# Shaping a nanobody against GreA

The starting design is a 118-residue nanobody (VHH) modelled against a mostly helical surface of transcription elongation factor GreA from Candidatus Uhrbacteria.

Target sequence: MRVPTRKSEILAASKQQEEDLHMTPAAIERMKRDLARLLETERPEMIKEVQRTAEMGDFSENFAYQQAKHALRRINTRIMTLEDKIKRAIPITKSDGDVVALGATVVVESDGREQTFEIVGPSETNPTRGRISHLSPLGRALIGRRVGESVMLETGKSFLIRELR

Starting nanobody: QVQLVQSGGGLVQAGGSLRLSCAASVRISSINDMGWYRQAPGKQRELVADILSNGRTIYADSGKGRFTISRDNAKNTVYLQMNRLKPEDTAVYYCHAFLLGSGGVEAWGQGTQVTVSS

Here is the predicted structure of the unmutated complex.
Amino acid sequence: MRVPTRKSEILAASKQQEEDLHMTPAAIERMKRDLARLLETERPEMIKEVQRTAEMGDFSENFAYQQAKHALRRINTRIMTLEDKIKRAIPITKSDGDVVALGATVVVESDGREQTFEIVGPSETNPTRGRISHLSPLGRALIGRRVGESVMLETGKSFLIRELR
Amino acid sequence: QVQLVQSGGGLVQAGGSLRLSCAASVRISSINDMGWYRQAPGKQRELVADILSNGRTIYADSGKGRFTISRDNAKNTVYLQMNRLKPEDTAVYYCHAFLLGSGGVEAWGQGTQVTVSS
């Protein structure tokens, strides 16, 4: 693990330790693929760019060299962050019960339309793809409920739980 | 692990000169670049000067024409000569080394205070 060299880097790392570390196996695999892409493609390509800009001896390339090093630093920081998250991640096991829990996939009905949601940790949300946080208004309302129950948000919108996967 | 040990710095009147030194624990010819950054209170760390292994030098605008970076391979040391110092040059100065091998490893010196009084 690289030791942070600035106060802002140290503070950012300590904030990450307080996050919810529970992640679905799918999210962990996505992080591993992202890490592999960074290690196998993005970092080697940026190393070549640093080398290219270092070999050009013209003053107009000084900015390009510094920018390439800056970009490489960002890639290395991303790699370090992903490695730490993957190492510390606690896989969310699929729910064995009939109660909505973290990691569950829930089919709900509202206004005659079905929607499918996956209840995930805050770092994995993607509303467009149906991944909602267990801490969101809808996620909080669904946790602990069973198939056949309805939940109502503060907006007055009601959701009937049709299926729990 | 590359270790960087700084020396030099201190208090100087405006218009004066200082020379900062940075000794590396590995041969500096094997380091892709070495250089100096500085950080004034409340500001972000900024580049001052770099010297690459091929001898190319890079200077930030703030010190261009007043600062000179050089190296001595025999002493395994990089120097920053700072002339015509201004109060705006007051900062903690950090030696930096960048090694492209192993994906771009960086090392930092302990920092040295430079204070320029008017």

Numbering runs sequentially along each chain, without an antibody scheme. All structures and binding outcomes here are computed, not measured.

In CDR1, the nanobody's Asp33 meets target Tyr65 and Lys69. CDR2 covers the target around Ala54, Asn62 and Gln66, with framework Leu47 also against Gln66. CDR3 lays Phe98 and Leu100 on a largely nonpolar target patch that includes Ile47 and Val50, then reaches target Arg73 and Asn76.

Each candidate mutates the parent, meaning the best nanobody so far, and is compared with it.

## 1. CDR3 positions 100 and 106

Does the candidate with p.Leu100His and p.Glu106Asp gain or lose affinity? It is predicted to lose a great deal, and the parent stays.

In the parent, Leu100 packs against target Ile47, Val50 and Gln51, and Glu106 forms a salt bridge with target Arg73. The candidate has no reliable modelled placement. Polar histidine may suit the greasy patch poorly, but the mutations' effects cannot be separated.

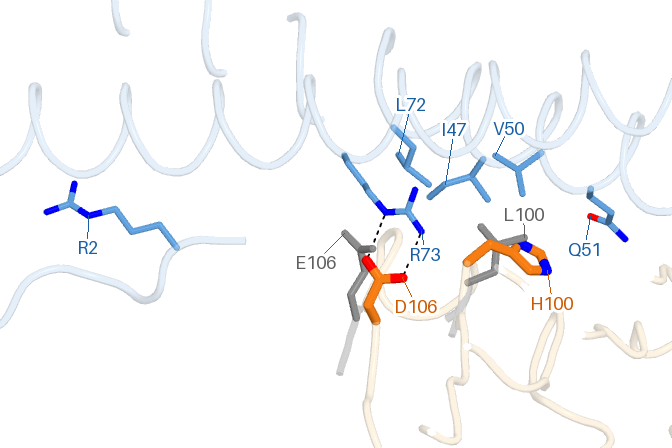
Close-up of p.Leu100His and p.Glu106Asp near target Ile47, Val50, Gln51 and Arg73, with old side chains gray, new ones orange and target residues blue. Throughout, dashed lines are the polar contacts of just the one model drawn; a bond that most other predictions lack is treated as absent in the text.

## 2. CDR2 position 52

Does p.Leu52Ser reduce the nanobody's hold on the target? No, the predicted hold is about the same, and the parent stays.

Leu52 rests against target Ala54 and Tyr65, whereas the small serine makes no lasting contact. The nanobody's Asp50 also loses its links to target Gln66 and Lys69, and its Asn54 lets go of the target's Ala54 backbone. These losses leave the unchanged outcome unexplained.

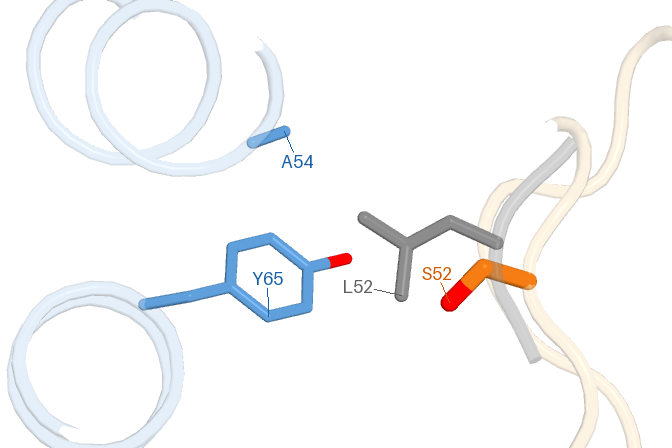
Close-up of p.Leu52Ser with target Ala54 and Tyr65.

## 3. CDR1 position 32

Which way does p.Asn32Met move binding? Upward: predicted binding improves, and this candidate becomes the parent.

Asn32 has no consistent contact, while methionine brushes target Val50, Ala54 and Tyr65. A longer, flexible, nonpolar side chain plausibly suits this hydrophobic surface, even with so light a touch.

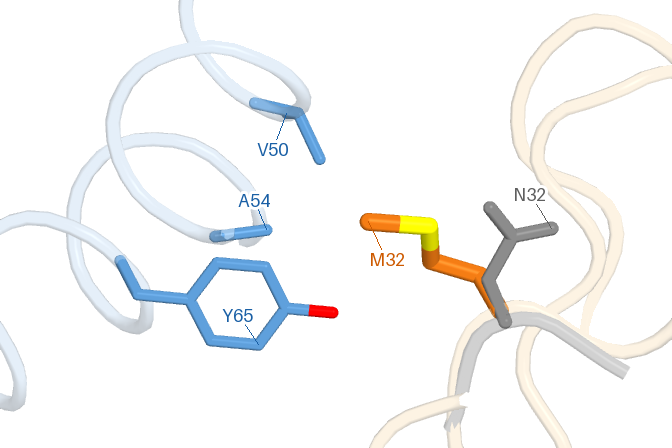
Close-up of p.Asn32Met with target Val50, Ala54 and Tyr65.

## 4. CDR2 position 56 and CDR3 position 100

Is affinity gained or lost with p.Arg56Lys and p.Leu100Phe? Predicted affinity falls sharply, so neither is kept.

The parent's Arg56 hydrogen-bonds to target Asn62 and to the backbone of target Thr53, Ala54 and Met56. The candidate cannot be placed with confidence. Lysine offers fewer hydrogen-bonding groups, and phenylalanine may be too bulky for Leu100's site, but neither is tested alone.

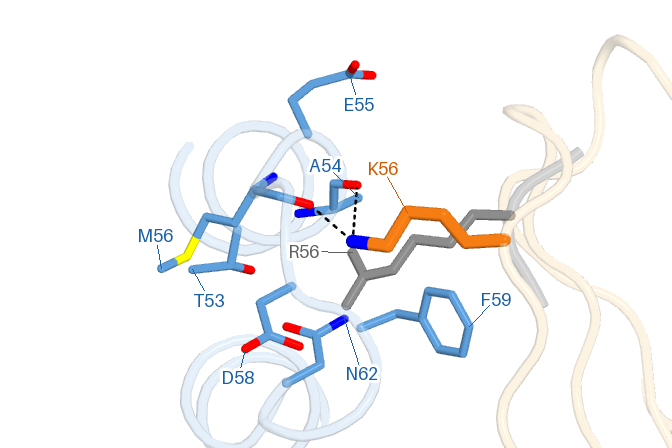
Close-up of p.Arg56Lys with target Thr53, Ala54, Met56 and Asn62.

## 5. CDR2 positions 50 and 56

Do p.Asp50Ser and p.Arg56Ile loosen the hold? Yes, the modelled hold is weaker, and the parent stands.

Serine drops Asp50's hydrogen bond to target Gln66 and salt bridge to target Lys69. Isoleucine, whose side chain cannot make Arg56's hydrogen bonds, only grazes target Ala54, Met56, Gly57 and Asn62. The polar losses seem to outweigh gains elsewhere, where Met32 settles against target Tyr65 and the Gly104 backbone bonds to target Asn76.

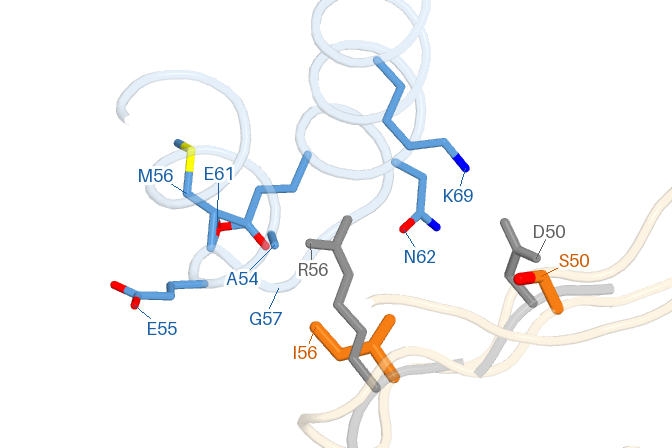
Close-up of p.Arg56Ile and p.Asp50Ser with target Ala54, Met56, Asn62 and Lys69.

## 6. CDR3 position 102

In which direction does p.Ser102Gly shift binding? In neither: predicted binding is about level, so Ser102 stays.

The serine has no persistent contact, and glycine only skims target Arg43. The nanobody's Phe98 adds packing against target Leu72, without evident benefit. Position 102 appears peripheral.

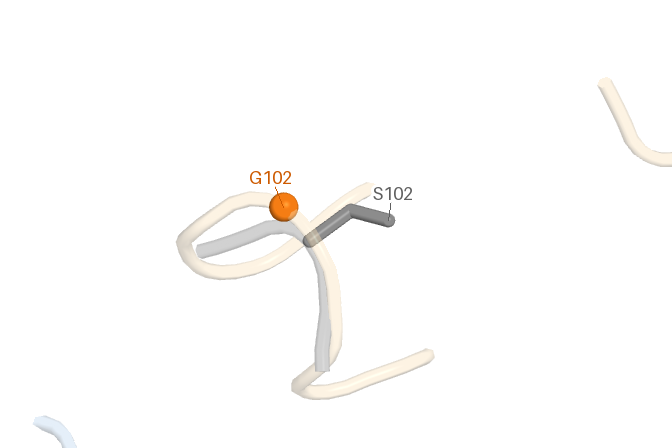
Close-up of p.Ser102Gly, with no target residue near enough to be drawn.

## 7. CDR3 position 104

Does the p.Gly104Tyr candidate gain or lose affinity? It loses predicted affinity and is set aside.

Gly104 lies lightly against target Leu72 and Asn76. Tyrosine packs against these and target Arg73, but the neighboring Gly103 loses its backbone hydrogen bond to target Asn76. Glycine may permit a loop shape that matters more than the added packing.

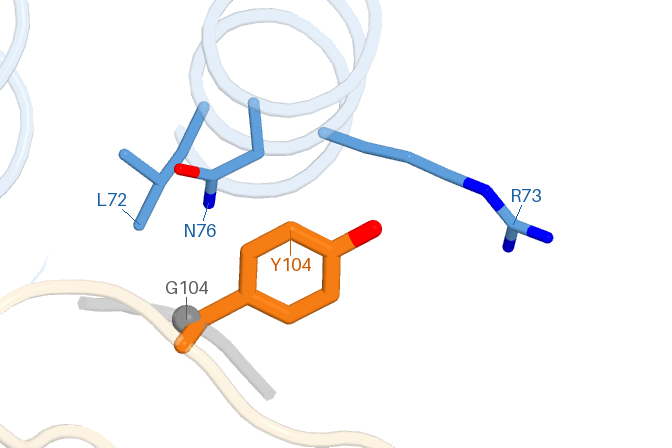
Close-up of p.Gly104Tyr with target Leu72, Arg73 and Asn76.

## 8. CDR2 position 50 and CDR3 position 98

Do p.Asp50Leu and p.Phe98Gln weaken the hold? Yes, the predicted hold is far weaker, and both are dropped.

In the parent, Asp50 bonds to target Gln66 and pairs with target Lys69, while Phe98 lies against that same lysine. No dependable binding geometry emerges for the candidate. Removing both a countercharge and an aromatic neighbor may leave the lysine poorly accommodated.

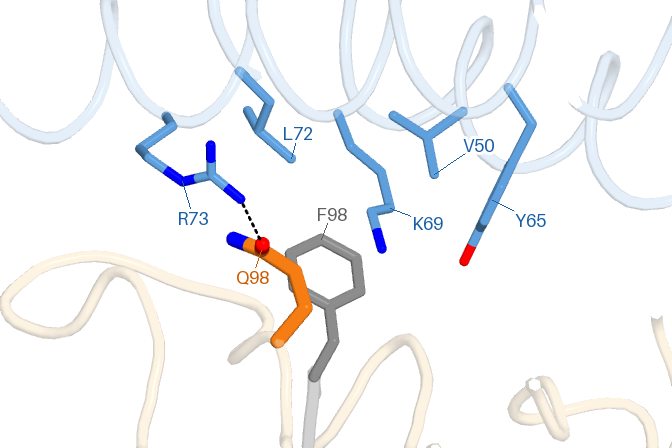
Close-up of p.Phe98Gln with target Val50, Tyr65, Lys69 and Leu72.

## 9. CDR2 positions 57 and 58

Which way does binding go with p.Thr57Ile and p.Ile58Tyr? Upward in the prediction, and both enter the new parent.

Position 57 makes no regular contact before or after. Ile58 packs against target Asn62 and Tyr65, whereas tyrosine keeps only Asn62. Arg56 gives up hydrogen bonds to target Thr53 and Asn62 but now lies against target Glu55. Gly104 gains a backbone bond to target Asn76, and Asp50 loses its salt bridge to target Lys69. This mixed exchange neither explains the gain clearly nor singles out either mutation.

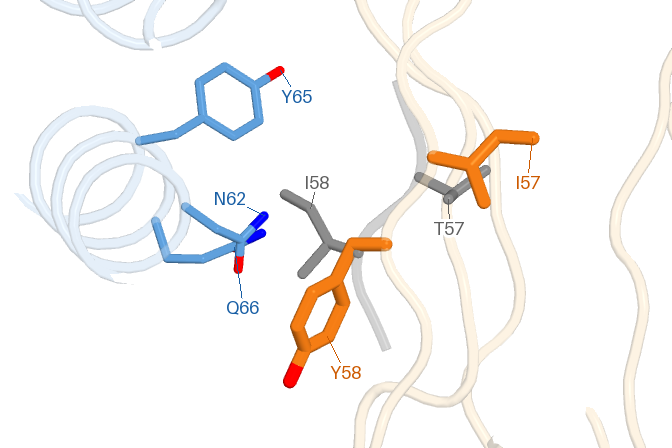
Close-up of p.Ile58Tyr and p.Thr57Ile with target Asn62, Tyr65 and Gln66.

## 10. CDR2 position 58 and CDR3 position 106

Do p.Tyr58Ile and p.Glu106Tyr bring a gain or a loss of affinity? The prediction is a loss, so the parent remains.

Isoleucine still meets target Asn62, but Arg56 no longer packs against target Glu55. Tyr106 lies against target Lys69 and Arg73, yet lacks the charge for glutamate's salt bridge to Arg73. Either the lost charge or the reversal at 58 could be responsible.

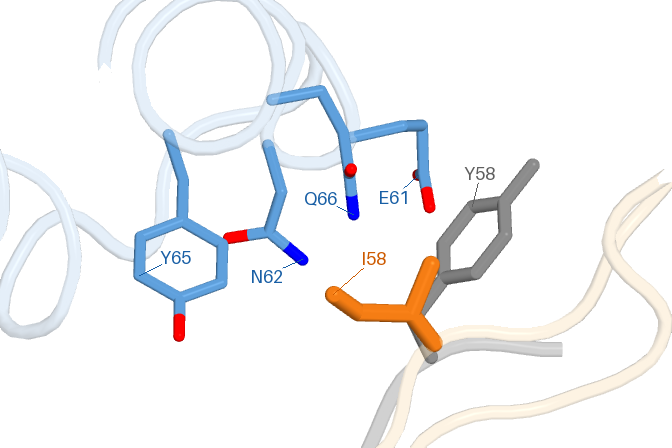
Close-up of p.Tyr58Ile with target Asn62, Tyr65 and Gln66.

## 11. CDR2 position 56 and CDR3 position 106

Do p.Arg56Lys and p.Glu106Asp reduce the hold? No, the predicted hold becomes firmer, making this candidate the parent.

Like the arginine, Lys56 hydrogen-bonds to the backbone of target Glu55 and Met56 and packs against Glu55. The shorter Asp106 preserves the salt bridge to target Arg73 and adds packing against it. Both charges survive, perhaps with a closer fit, though neither mutation can take sole credit.

Each appeared earlier alongside a replacement of Leu100. That casts suspicion on position 100 in candidates 1 and 4, although their parents differ from this one.

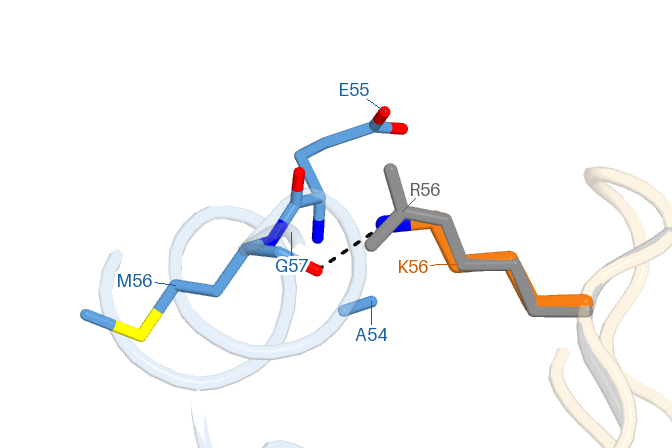
Close-up of p.Arg56Lys with target Ala54, Glu55, Met56 and Gly57.

## 12. CDR1 position 33 and CDR3 position 100

In which direction do p.Asp33Glu and p.Leu100Val take binding? Steeply downward in the prediction, and neither is carried forward.

Glu33 retains aspartate's hydrogen bond to target Tyr65 and salt bridge to target Lys69, but loses the packing against Tyr65. The shorter Val100 reaches target Ile47 and Val50 but not Gln51, which the nanobody's Met32 now contacts. Side-chain length may matter at either site, even when the chemistry is conserved.

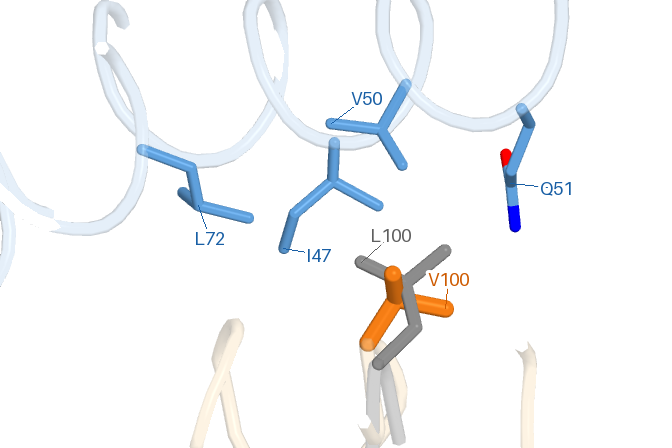
Close-up of p.Leu100Val with target Ile47, Val50 and Gln51.

## 13. CDR1 position 33 and CDR3 position 98

Does the candidate with p.Asp33Ser and p.Phe98Ile gain or lose affinity? It loses heavily in predicted affinity, and the parent stays.

Ser33 gives up aspartate's contacts with target Tyr65 and keeps just a faint touch on target Lys69. Ile98 extends Phe98's packing from target Lys69 to Leu72 and Arg73, but the whole nanobody shifts.

Met32 moves from target Tyr65 to Val50, Leu100 leaves target Val50, and Asn54 loses a hydrogen bond to target Glu55. Leu47 picks up target Gln66, and Asp50 bonds to target Tyr65. These new contacts apparently cannot replace the original arrangement, which Asp33 may anchor.

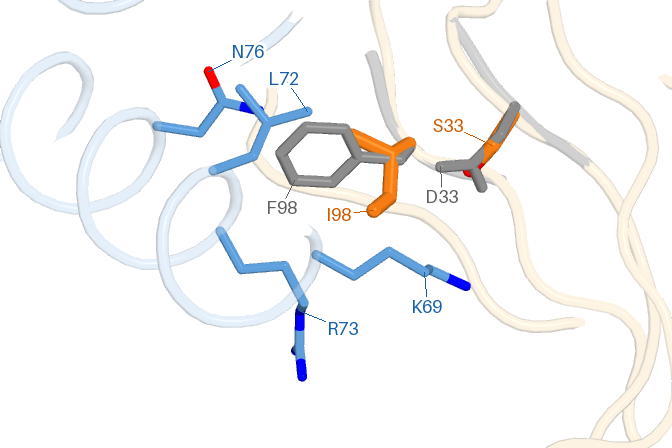
Close-up of p.Phe98Ile and p.Asp33Ser with target Lys69, Leu72 and Arg73, the old nanobody overlaid on the new pose.

## 14. CDR2 position 52

Does p.Leu52Asn lessen the hold? Yes, the predicted hold is much reduced, so Leu52 stays.

Asparagine trades leucine's packing against target Ala54 and Tyr65 for a marginal contact with Ala54, and the nanobody's Asn54 loses its hydrogen bond to target Glu55. Lost packing alone is an incomplete explanation, since serine is tolerated in candidate 2. The larger polar group may fit worse, or this parent may depend more on leucine.

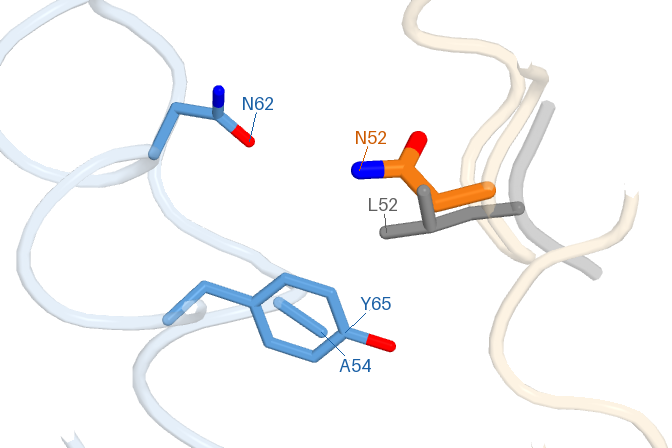
Close-up of p.Leu52Asn with target Ala54, Asn62 and Tyr65.

## 15. CDR2 position 50 and CDR3 position 100

Which way do p.Asp50Ala and p.Leu100Phe move binding? Downward: predicted binding deteriorates greatly, and the parent is kept.

Alanine exchanges Asp50's hydrogen bond to target Gln66 for packing against target Phe59. Phe100 keeps target Ile47 and Gln51 but loses Val50, which Met32 picks up. The nanobody's Tyr58 also leaves target Asn62. The lost hydrogen bond and an ill-fitting ring could each contribute.

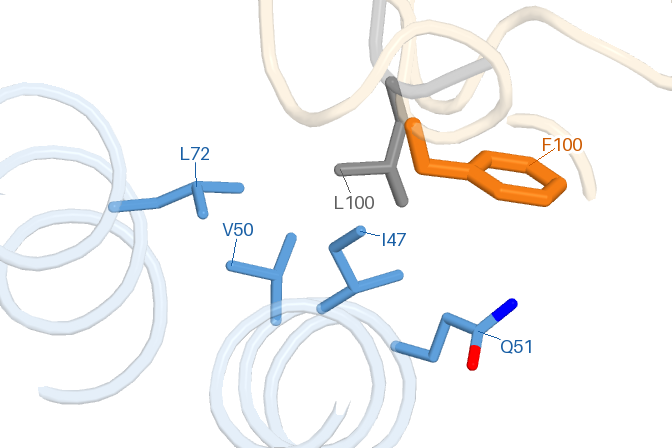
Close-up of p.Leu100Phe with target Ile47, Val50 and Gln51.

## 16. CDR3 position 98

Is affinity gained or lost with p.Phe98Leu? Predicted affinity is lost, so Phe98 remains.

Both side chains pack against target Lys69. Asp50 regains its salt bridge to that lysine and Lys56 bonds to the backbone of target Ala54, while Asn54 loses its bond to target Glu55. The contacts give no clear cause, though a flat ring may cover the lysine's aliphatic stem better.

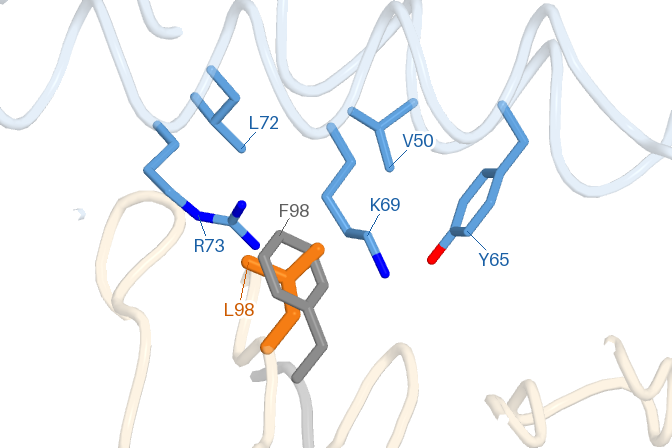
Close-up of p.Phe98Leu with target Val50, Tyr65, Lys69 and Leu72.

## The resulting design

Candidate 11 is the best overall, carrying p.Asn32Met, p.Arg56Lys, p.Thr57Ile, p.Ile58Tyr and p.Glu106Asp. Its predicted binding is far better than the starting design's, and its modelled interface is moderately confident.

Final nanobody: QVQLVQSGGGLVQAGGSLRLSCAASVRISSIMDMGWYRQAPGKQRELVADILSNGKIYYADSGKGRFTISRDNAKNTVYLQMNRLKPEDTAVYYCHAFLLGSGGVDAWGQGTQVTVSS

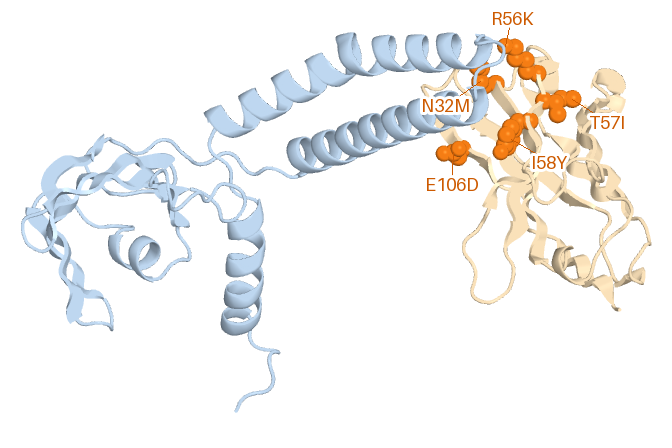
The whole final complex, with the target pale blue, the nanobody pale orange and side chains that differ from the start as orange spheres.

## What this target wants from a binder

The predictions favor medium to large nonpolar side chains on the target's hydrophobic surface: Met32 against Tyr65, Leu52 against Ala54 and Tyr65, and Leu100 against Ile47, Val50 and Gln51. They also favor aromatic Phe98 against target Lys69.

Around this packing, they favor short acidic side chains: Asp33 for target Tyr65 and Lys69, Asp50 for target Gln66, and Asp106 for target Arg73. Asn54 and a positive residue at 56 supply hydrogen bonds to the target's Ala54 to Met56 stretch, and Tyr58, introduced together with Ile57, covers target Asn62. Gly103 and Gly104 present their backbone to target Asn76.

The clearest things to avoid, each tested alone, are asparagine at 52, leucine at 98 and tyrosine at 104. Every candidate that replaces Asp33, Asp50 or Leu100, or removes the charge at 56 or 106, also fares worse in the predictions, though always with a second mutation that may share the blame.